# Mutational analysis of a sulfurtransferase minibinder

The target was a sulfurtransferase from the Terrabacteria group.

Target sequence: MSEGRPVTTELSSFAPTEYKAKPIDKNLRVLHEEVQLSIGRPDTVILDVRTIQEYQGEHFLMKPPEDSERAGHIPSSIHVEHILTLNEDGTFKSFDELQMLYSSHGITSDREVFPYCAVGGRSGYIWFVLKYLLGYPKVRNYDGSWNEWSRLSNVLIEK

Starting binder sequence: MRRLRRVQERLRELGRDGDLEAQGLLQFLVMYFGYISDEAMDRIIEAIERIRINDIDVLEDILDIIDEYGPDSEAARRLRRFIEEKIERLRRRQ

A model of the two together, with the target as the first chain:
Amino acid sequence: MSEGRPVTTELSSFAPTEYKAKPIDKNLRVLHEEVQLSIGRPDTVILDVRTIQEYQGEHFLMKPPEDSERAGHIPSSIHVEHILTLNEDGTFKSFDELQMLYSSHGITSDREVFPYCAVGGRSGYIWFVLKYLLGYPKVRNYDGSWNEWSRLSNVLIEK
Amino acid sequence: MRRLRRVQERLRELGRDGDLEAQGLLQFLVMYFGYISDEAMDRIIEAIERIRINDIDVLEDILDIIDEYGPDSEAARRLRRFIEEKIERLRRRQ
């Protein structure tokens, strides 16, 4: 049953048997308009979990950028690469070590945190780590991420 | 790697449907499951209970991740047992 997906110019006149799609919880994701308004605010953290090459603008979505592609990061982004959740031996860090990792970068539970990555995947599991494993109360995934941000006409990009 | 493609398709579907908690959990498990300590597994199980995943397909995707990536460890066996019991409870309600 389609949940209102517009698939043609004609929708059936039958009222579909409505089953409720799970509502999008606005406490779980953040949209680009709000991310833009948060730039430079001391009560929020825009958290870039991508590689250093992506953060610095050397890569666009995992490869060197083509001429039409804008690489960099969202202004004011704090960079903590997602791989830093692992120790050098490849084991997942302890929760005390993870708490220290983020707090040492100013990512603390009294601030709201907007993790983002290239397309929302890496930031999705960092969101899960912060919210459910470390218990941060105000974490929302910017799942539009760099793929969306880099294509917006009215935003700034830093390198 | 047919199981990986299915899980990736599930992740896209969950994102489109707005089921972001299940999506985040699956993404976490895909990335980290083979590296998770017993301590971390306890919190993951608690998170699954708080999220209240009622979609048997999502729970079966977790089992696929365990089978594909999981070490033969007590933590992996604990998560598998927990997920299997949850599926069984949901099926009895149907």
């Amino acid at each position: 049953m389609s949940e209102g997906r517009p698939v043609t110019t004609e929708l059936s006149s039958f009222a579909p048997t409505e089953y409720k799609a799970k509502p999008i919880d606005k406490n779980l994701r953040v949209l680009h308009e709000e991310v833009q308004l948060s730039i430079g605010r001391p009560d929020t953290v825009i958290l870039d979990v991508r590689t250093i090459q992506e953060y610095q603008g050397e890569h666009f979505l995992m490869k060197p950028p083509e001429d039409s592609e804008r690489a960099g990061h969202i202004p004011s982004s704090i960079h903590v690469e997602h791989i830093l959740t692992l120790n050098e031996d490849g084991t997942f860090k302890s929760f005390d070590e993870l708490q220290m990792l983020y707090s040492s970068h100013g990512i603390t539970s009294d601030r709201e945190v907007f993790p983002y990555c290239a397309v929302g995947g890496r930031s999705g599991y960092i969101w899960f780590v912060l919210k459910y494993l470390l218990g941060y109360p105000k974490v929302r995934n910017y799942d539009g991420s760099w793929n969306e941000w880099s294509r917006l006409s009215n935003v700034l990009i830093e390198k | 790697m047919r199981r990986l493609r299915r899980v990736q398709e599930r992740l896209r579907e969950l994102g489109r449907d707005g089921d972001l908690e299940a999506q985040g959990l699956l993404q976490f498990l895909v990335m980290y499951f083979g590296y998770i300590s017993d301590e971390a597994m306890d919190r993951i199980i608690e998170a699954i209970e708080r999220i209240r995943i009622n979609d048997i397909d999502v729970l079966e995707d977790i089992l696929d991740i365990i089978d594909e990536y999981g070490p033969d460890s007590e933590a992996a066996r604990r998560l598998r047992r927990f997920i299997e019991e949850k599926i069984e409870r949901l099926r009895r309600r149907q």

All structures and outcomes were computational predictions, and none was confirmed by experiment.

## 1. G18F/E21V/Y35K/E39L

Between G18F/E21V/Y35K/E39L and the starting design, predicted binding strongly favored the start, which remained the current lead. Binder Glu21 had rested against target Leu28 and Tyr132, hydrogen-bonding to the latter, while the binder's loop residue Tyr35 had lain along target Gly90 and Thr91. Binder Gly18 and Glu39 had made little or no contact. The mutant could not be placed reliably, so no single mutation could be blamed.

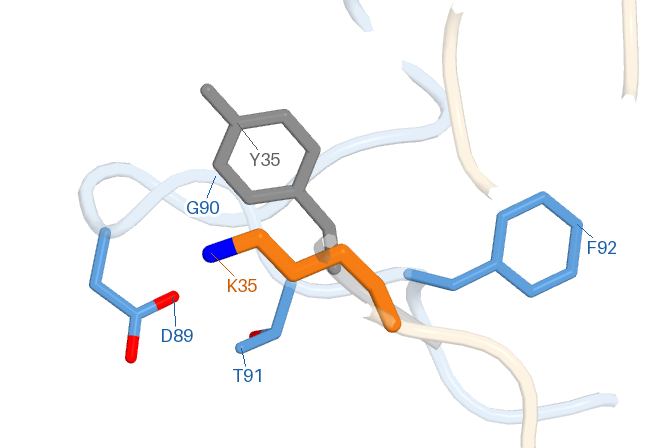
Y35K is shown with target Asp89, Gly90, Thr91 and Phe92, with the old side chain gray, the new one orange and the target residues blue. Each close-up shows one of several predicted models, with close polar atoms joined by dashes; the discussion ignores those that don't recur across predictions.

## 2. D19W/E39V

With D19W/E39V in place, the binder was predicted to fall far short of the current lead. Binder Asp19, in a loop, had only grazed target Lys22, and Glu39, in helix 3, had only grazed target Phe95. Both acids became hydrophobic residues, and no dependable binding mode emerged. Such marginal contacts did not explain the loss.

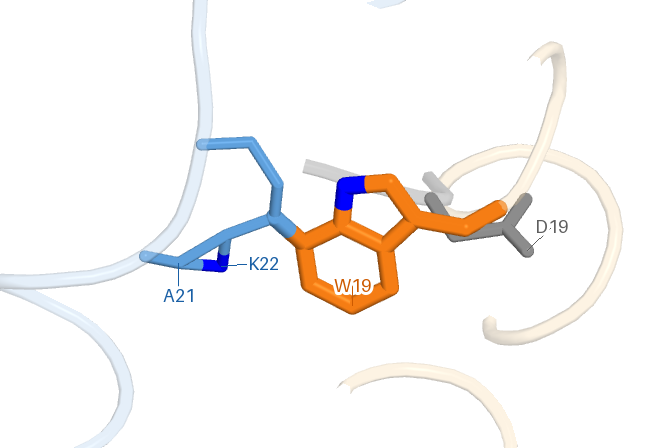
D19W is shown beside target Ala21 and Lys22.

## 3. Q23A/Y35F/S37N/R50E

Q23A/Y35F/S37N/R50E amounted to a large predicted setback. Binder Gln23 and Ser37 had lacked stable contacts, but Arg50 in helix 3 had hydrogen-bonded to the backbone of target Tyr132. Glutamate could not donate that bond, and binder Tyr35 lost its hydroxyl at the same time. The modelled complex was too uncertain to show which change mattered.

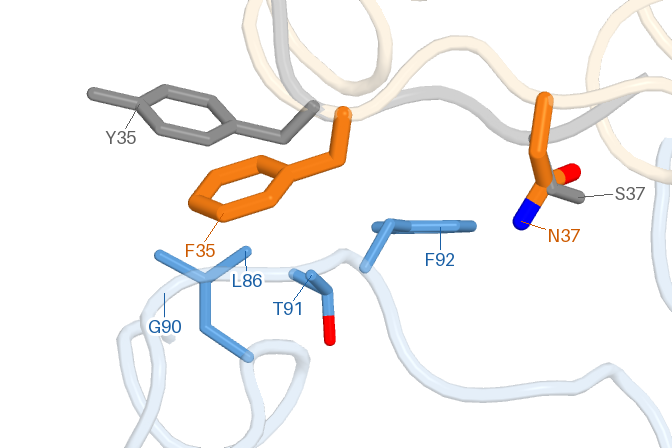
Y35F/S37N is shown on the earlier design's pose, with target Leu86, Gly90, Thr91 and Phe92.

## 4. L20H

For L20H, predicted affinity went sharply down. Binder Leu20 in helix 2 had touched target Leu28 and Arg29, whereas histidine reached only Arg29. Binder Tyr32 also lost its packing against target Thr85. In this background, the more polar imidazole probably covered target Leu28 less well than an aliphatic side chain.

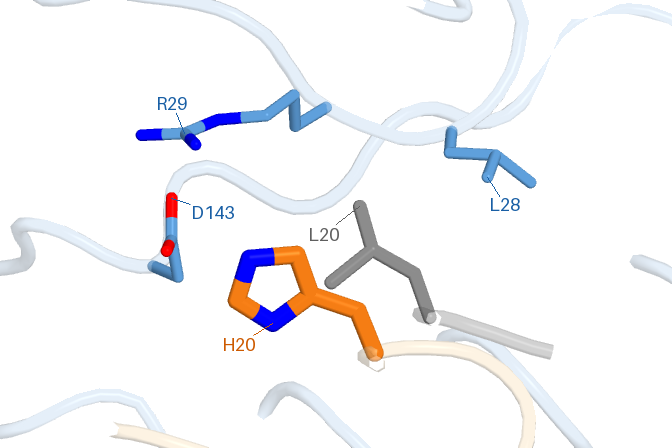
L20H is shown with target Leu28, Arg29 and Asp143.

## 5. R16K

The modelled interaction between the target and the R16K mutant suffered greatly. Neither arginine nor lysine at this helix 1 position engaged the target consistently, and the charge was conserved. Packing between binder Tyr32 and target Thr85 was again lost, but the contacts offered no direct explanation.

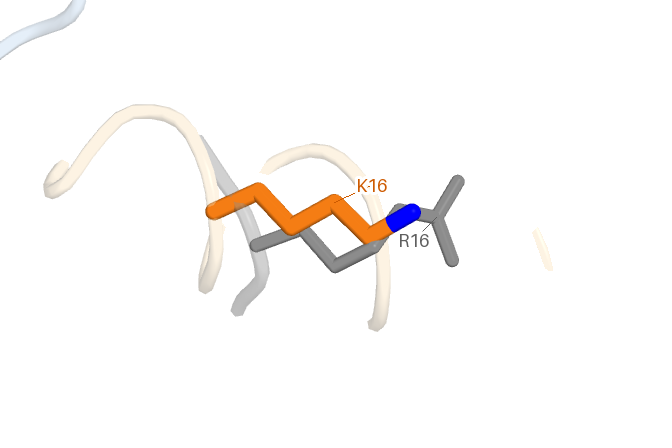
R16K is shown with no target residue close enough to be drawn.

## 6. L25I

The L25I mutant was predicted to bind much worse than the current lead. Binder Leu25 in helix 2 had sat against target Phe128, and the mutant found no convincing orientation. Isoleucine is equally large but branches nearer the backbone, so the result suggested that shape or helix preference mattered beyond hydrophobicity.

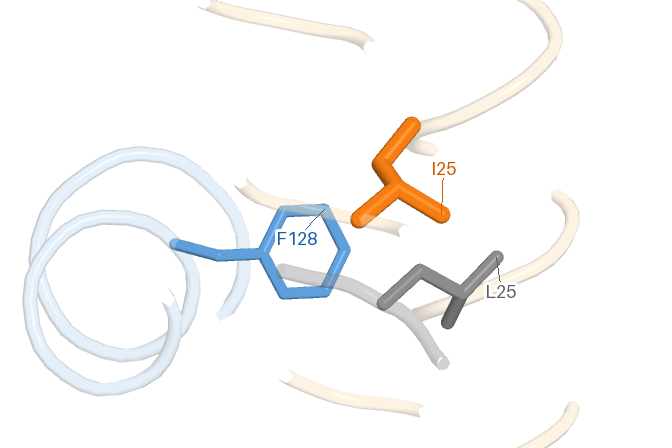
L25I is shown next to target Phe128.

## 7. R43K

When R43K was set against the current lead, the lead held a large advantage in computed binding. Binder Arg43 in helix 3 had lain against target Phe95 and hydrogen-bonded to the backbone of target Leu133. Lysine kept the charge but lacked the flat guanidinium group, which may have suited both partners. The mutant's placement was too unreliable to check this.

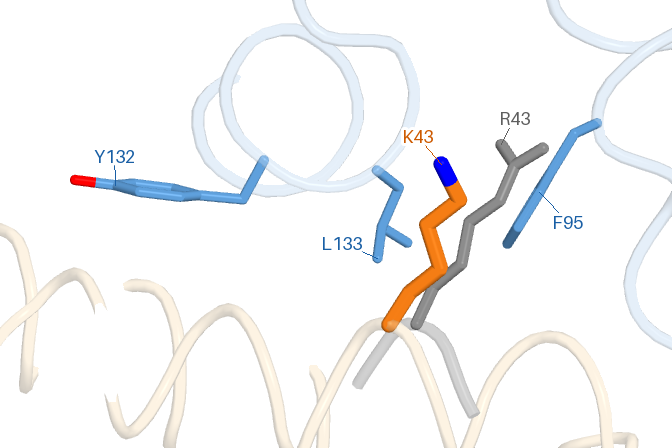
R43K is shown with target Phe95, Tyr132 and Leu133.

## 8. I51L

With I51L in place, the binder was predicted to underperform the current lead. Leucine preserved this helix 3 position's contact with target Tyr132 and added target Phe128, but binder Glu21 no longer packed against Tyr132. The new contact may have come at the cost of the neighboring fit.

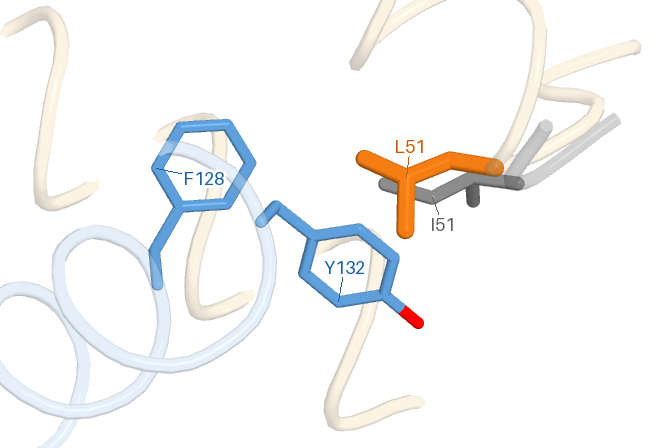
I51L is shown with target Phe128 and Tyr132.

## 9. Y32F

Y32F was a major setback for predicted binding. Binder Tyr32 in helix 2 had hydrogen-bonded to target Thr85 and the backbone of target His82. Phenylalanine stayed against target Leu86, Phe92 and Tyr125 but lost both bonds and the Thr85 packing. The binder also shifted, bringing its Arg16 onto target Tyr19. As only a hydroxyl was removed, that group probably anchored the ring at the polar edge of a hydrophobic patch.

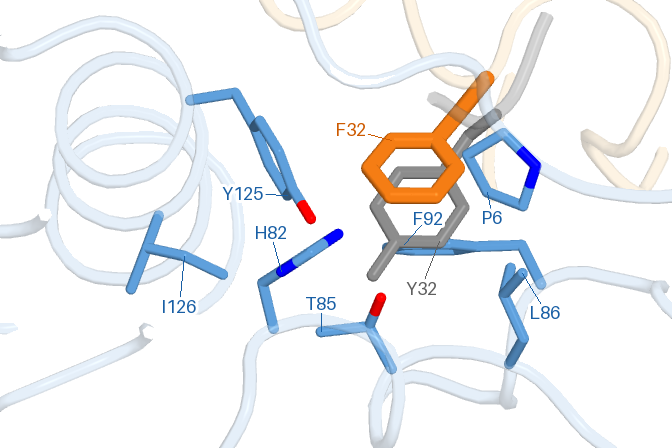
Y32F is shown among target residues including His82, Thr85, Leu86, Phe92 and Tyr125.

## 10. G15K/Q27R/Y35R/S37P

For G15K/Q27R/Y35R/S37P, predicted affinity went sharply up, and this mutant replaced the starting design as the current lead. In helix 1, where glycine had made no lasting contact, binder Lys15 reached target Phe14 and hydrogen-bonded to the backbone of target Val119. Binder Arg27 in helix 2 kept glutamine's contacts with target Gly121 and Tyr125.

In the binder loop, Arg35 retained the Thr91 contact and the main-chain bond to target Phe92. It also touched target Leu86 and replaced packing on target Gly90 with a hydrogen bond to its backbone, although it approached the like-charged target Arg5. Binder Pro37, unlike serine, brushed Phe92.

The binder shifted, bringing its Ile44 onto target Leu133 and its Tyr69 onto target Arg5, while its Tyr32 lost the bond to target His82. Long hydrogen-bond donors reaching the target backbone and a stiffer loop plausibly helped, but no mutation was tested alone.

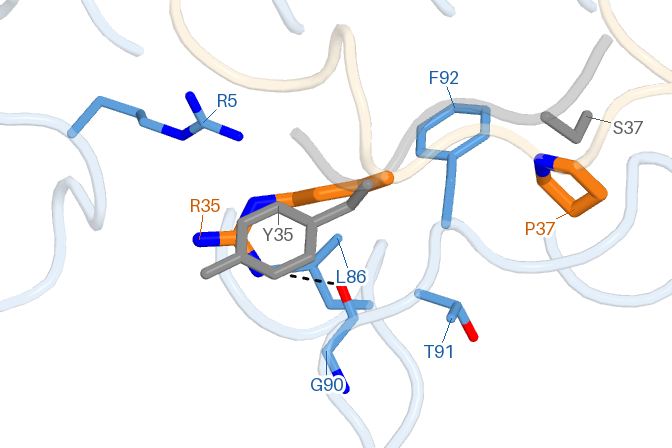
Y35R/S37P is shown with target Arg5, Leu86, Gly90, Thr91 and Phe92.

## 11. Q23E

The predicted interaction between the target and the Q23E mutant benefited, and the mutation was carried forward. Neither side chain at this helix 2 position held a target contact. Elsewhere, binder Arg35 and Tyr69 were no longer close to target Arg5. Relief of the arginine repulsion may have contributed, though any link was indirect.

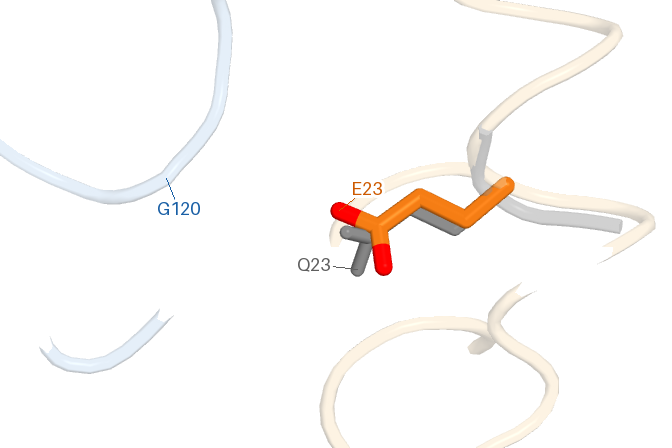
Q23E is shown with target Gly120.

## 12. A40I/I44V

The A40I/I44V mutant was expected to bind better and became the current lead. In helix 3, binder Ala40 had touched target Phe95, whereas the larger isoleucine reached target Phe92 and Ser94. The shorter Val44 largely withdrew from target Leu133, and binder Pro37 settled against Phe92. Redistributing hydrophobic bulk probably improved the fit around Phe92, although the two effects were not separated.

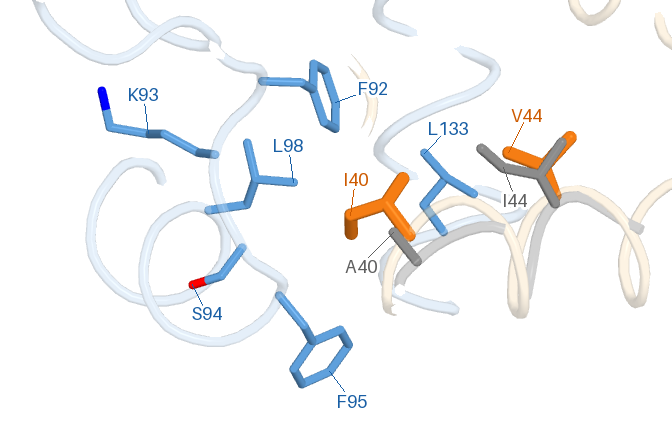
A40I/I44V is shown with target residues including Phe92, Ser94, Phe95 and Leu133.

## 13. D57G/D61A

D57G/D61A and the current lead were roughly tied in predicted binding, so the lead was kept. Both helix 4 positions lacked persistent target contacts before and after mutation, consistent with these acids contributing little to the interface.

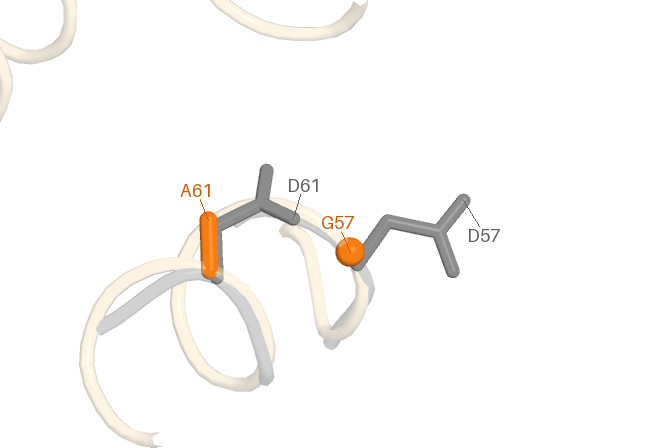
D57G/D61A is shown with the old binder laid onto the new pose and no target residue near enough to draw.

## 14. L11I/L20H

With L11I/L20H in place, the binder approximately matched the current lead in predicted binding, and neither mutation was retained. Position 11 in helix 1 stayed off the interface. This time binder His20 kept both target Leu28 and Arg29 and added a hydrogen bond to Arg29. Binder Ile40 gained target Phe95, while binder Glu23 neared the like-charged target Asp143. The preserved Leu28 contact might explain why histidine was tolerated here but not in mutant 4.

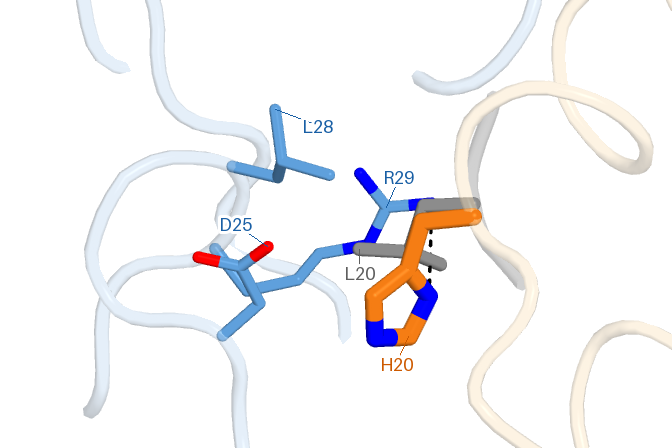
L20H is shown with target Asp25, Leu28 and Arg29, with the old binder laid onto the new pose.

## 15. K15Q/M31Q/Y32T/P37M

K15Q/M31Q/Y32T/P37M represented a severe predicted setback and was not kept. Binder Gln15 still bonded to the backbone of target Val119, and Gln31 still touched target Tyr125. Binder Thr32, however, lost target Thr85 and Leu86, and Met37 gave up proline's contact with target Phe92. These losses were plausible causes, the first agreeing with Y32F, but neither was isolated here.

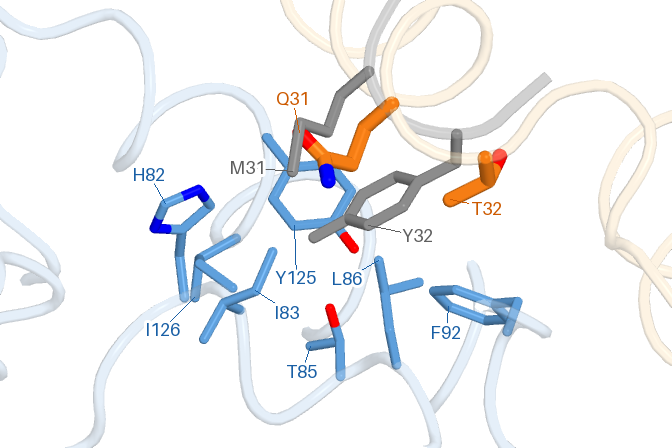
M31Q/Y32T is shown with target residues including Thr85, Leu86, Phe92 and Tyr125.

## The best design and the target's preferences

Mutant 12 was the best design. It carried G15K/Q23E/Q27R/Y35R/S37P/A40I/I44V and was predicted to bind far better than the start, through a confidently modelled interface.

Final binder sequence: MRRLRRVQERLRELKRDGDLEAEGLLRFLVMYFGRIPDEIMDRVIEAIERIRINDIDVLEDILDIIDEYGPDSEAARRLRRFIEEKIERLRRRQ

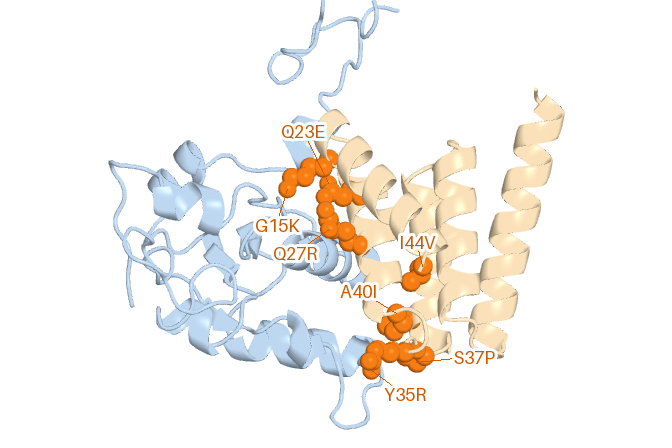
The whole final complex is shown with the target pale blue, the binder pale orange and the side chains that differ from the start as orange spheres.

The predictions favored a closely fitted hydrophobic face over target Phe92, Tyr125, Phe128 and Tyr132, supplied by binder Leu25, Phe28, Met31, Tyr32, Ala47 and Ile51. Single mutations supported leucine at 25, isoleucine at 51, arginine at 43 and tyrosine at 32, whose hydroxyl bonded to target Thr85. Binder Glu21 and Arg50 also engaged Tyr132, and position 20 fared best when it covered both target Leu28 and Arg29.

Around this core, the predictions favored glutamate at binder position 23 and two sets of changes. One placed long donors at 15 and 35 against the target backbone, together with Arg27 and Pro37, and the other paired Ile40 with Val44. They disfavored removing the Tyr32 hydroxyl, making positions 19 and 39 hydrophobic together, and the seemingly conservative R16K, L25I, R43K and I51L, all of which were tested on the starting design.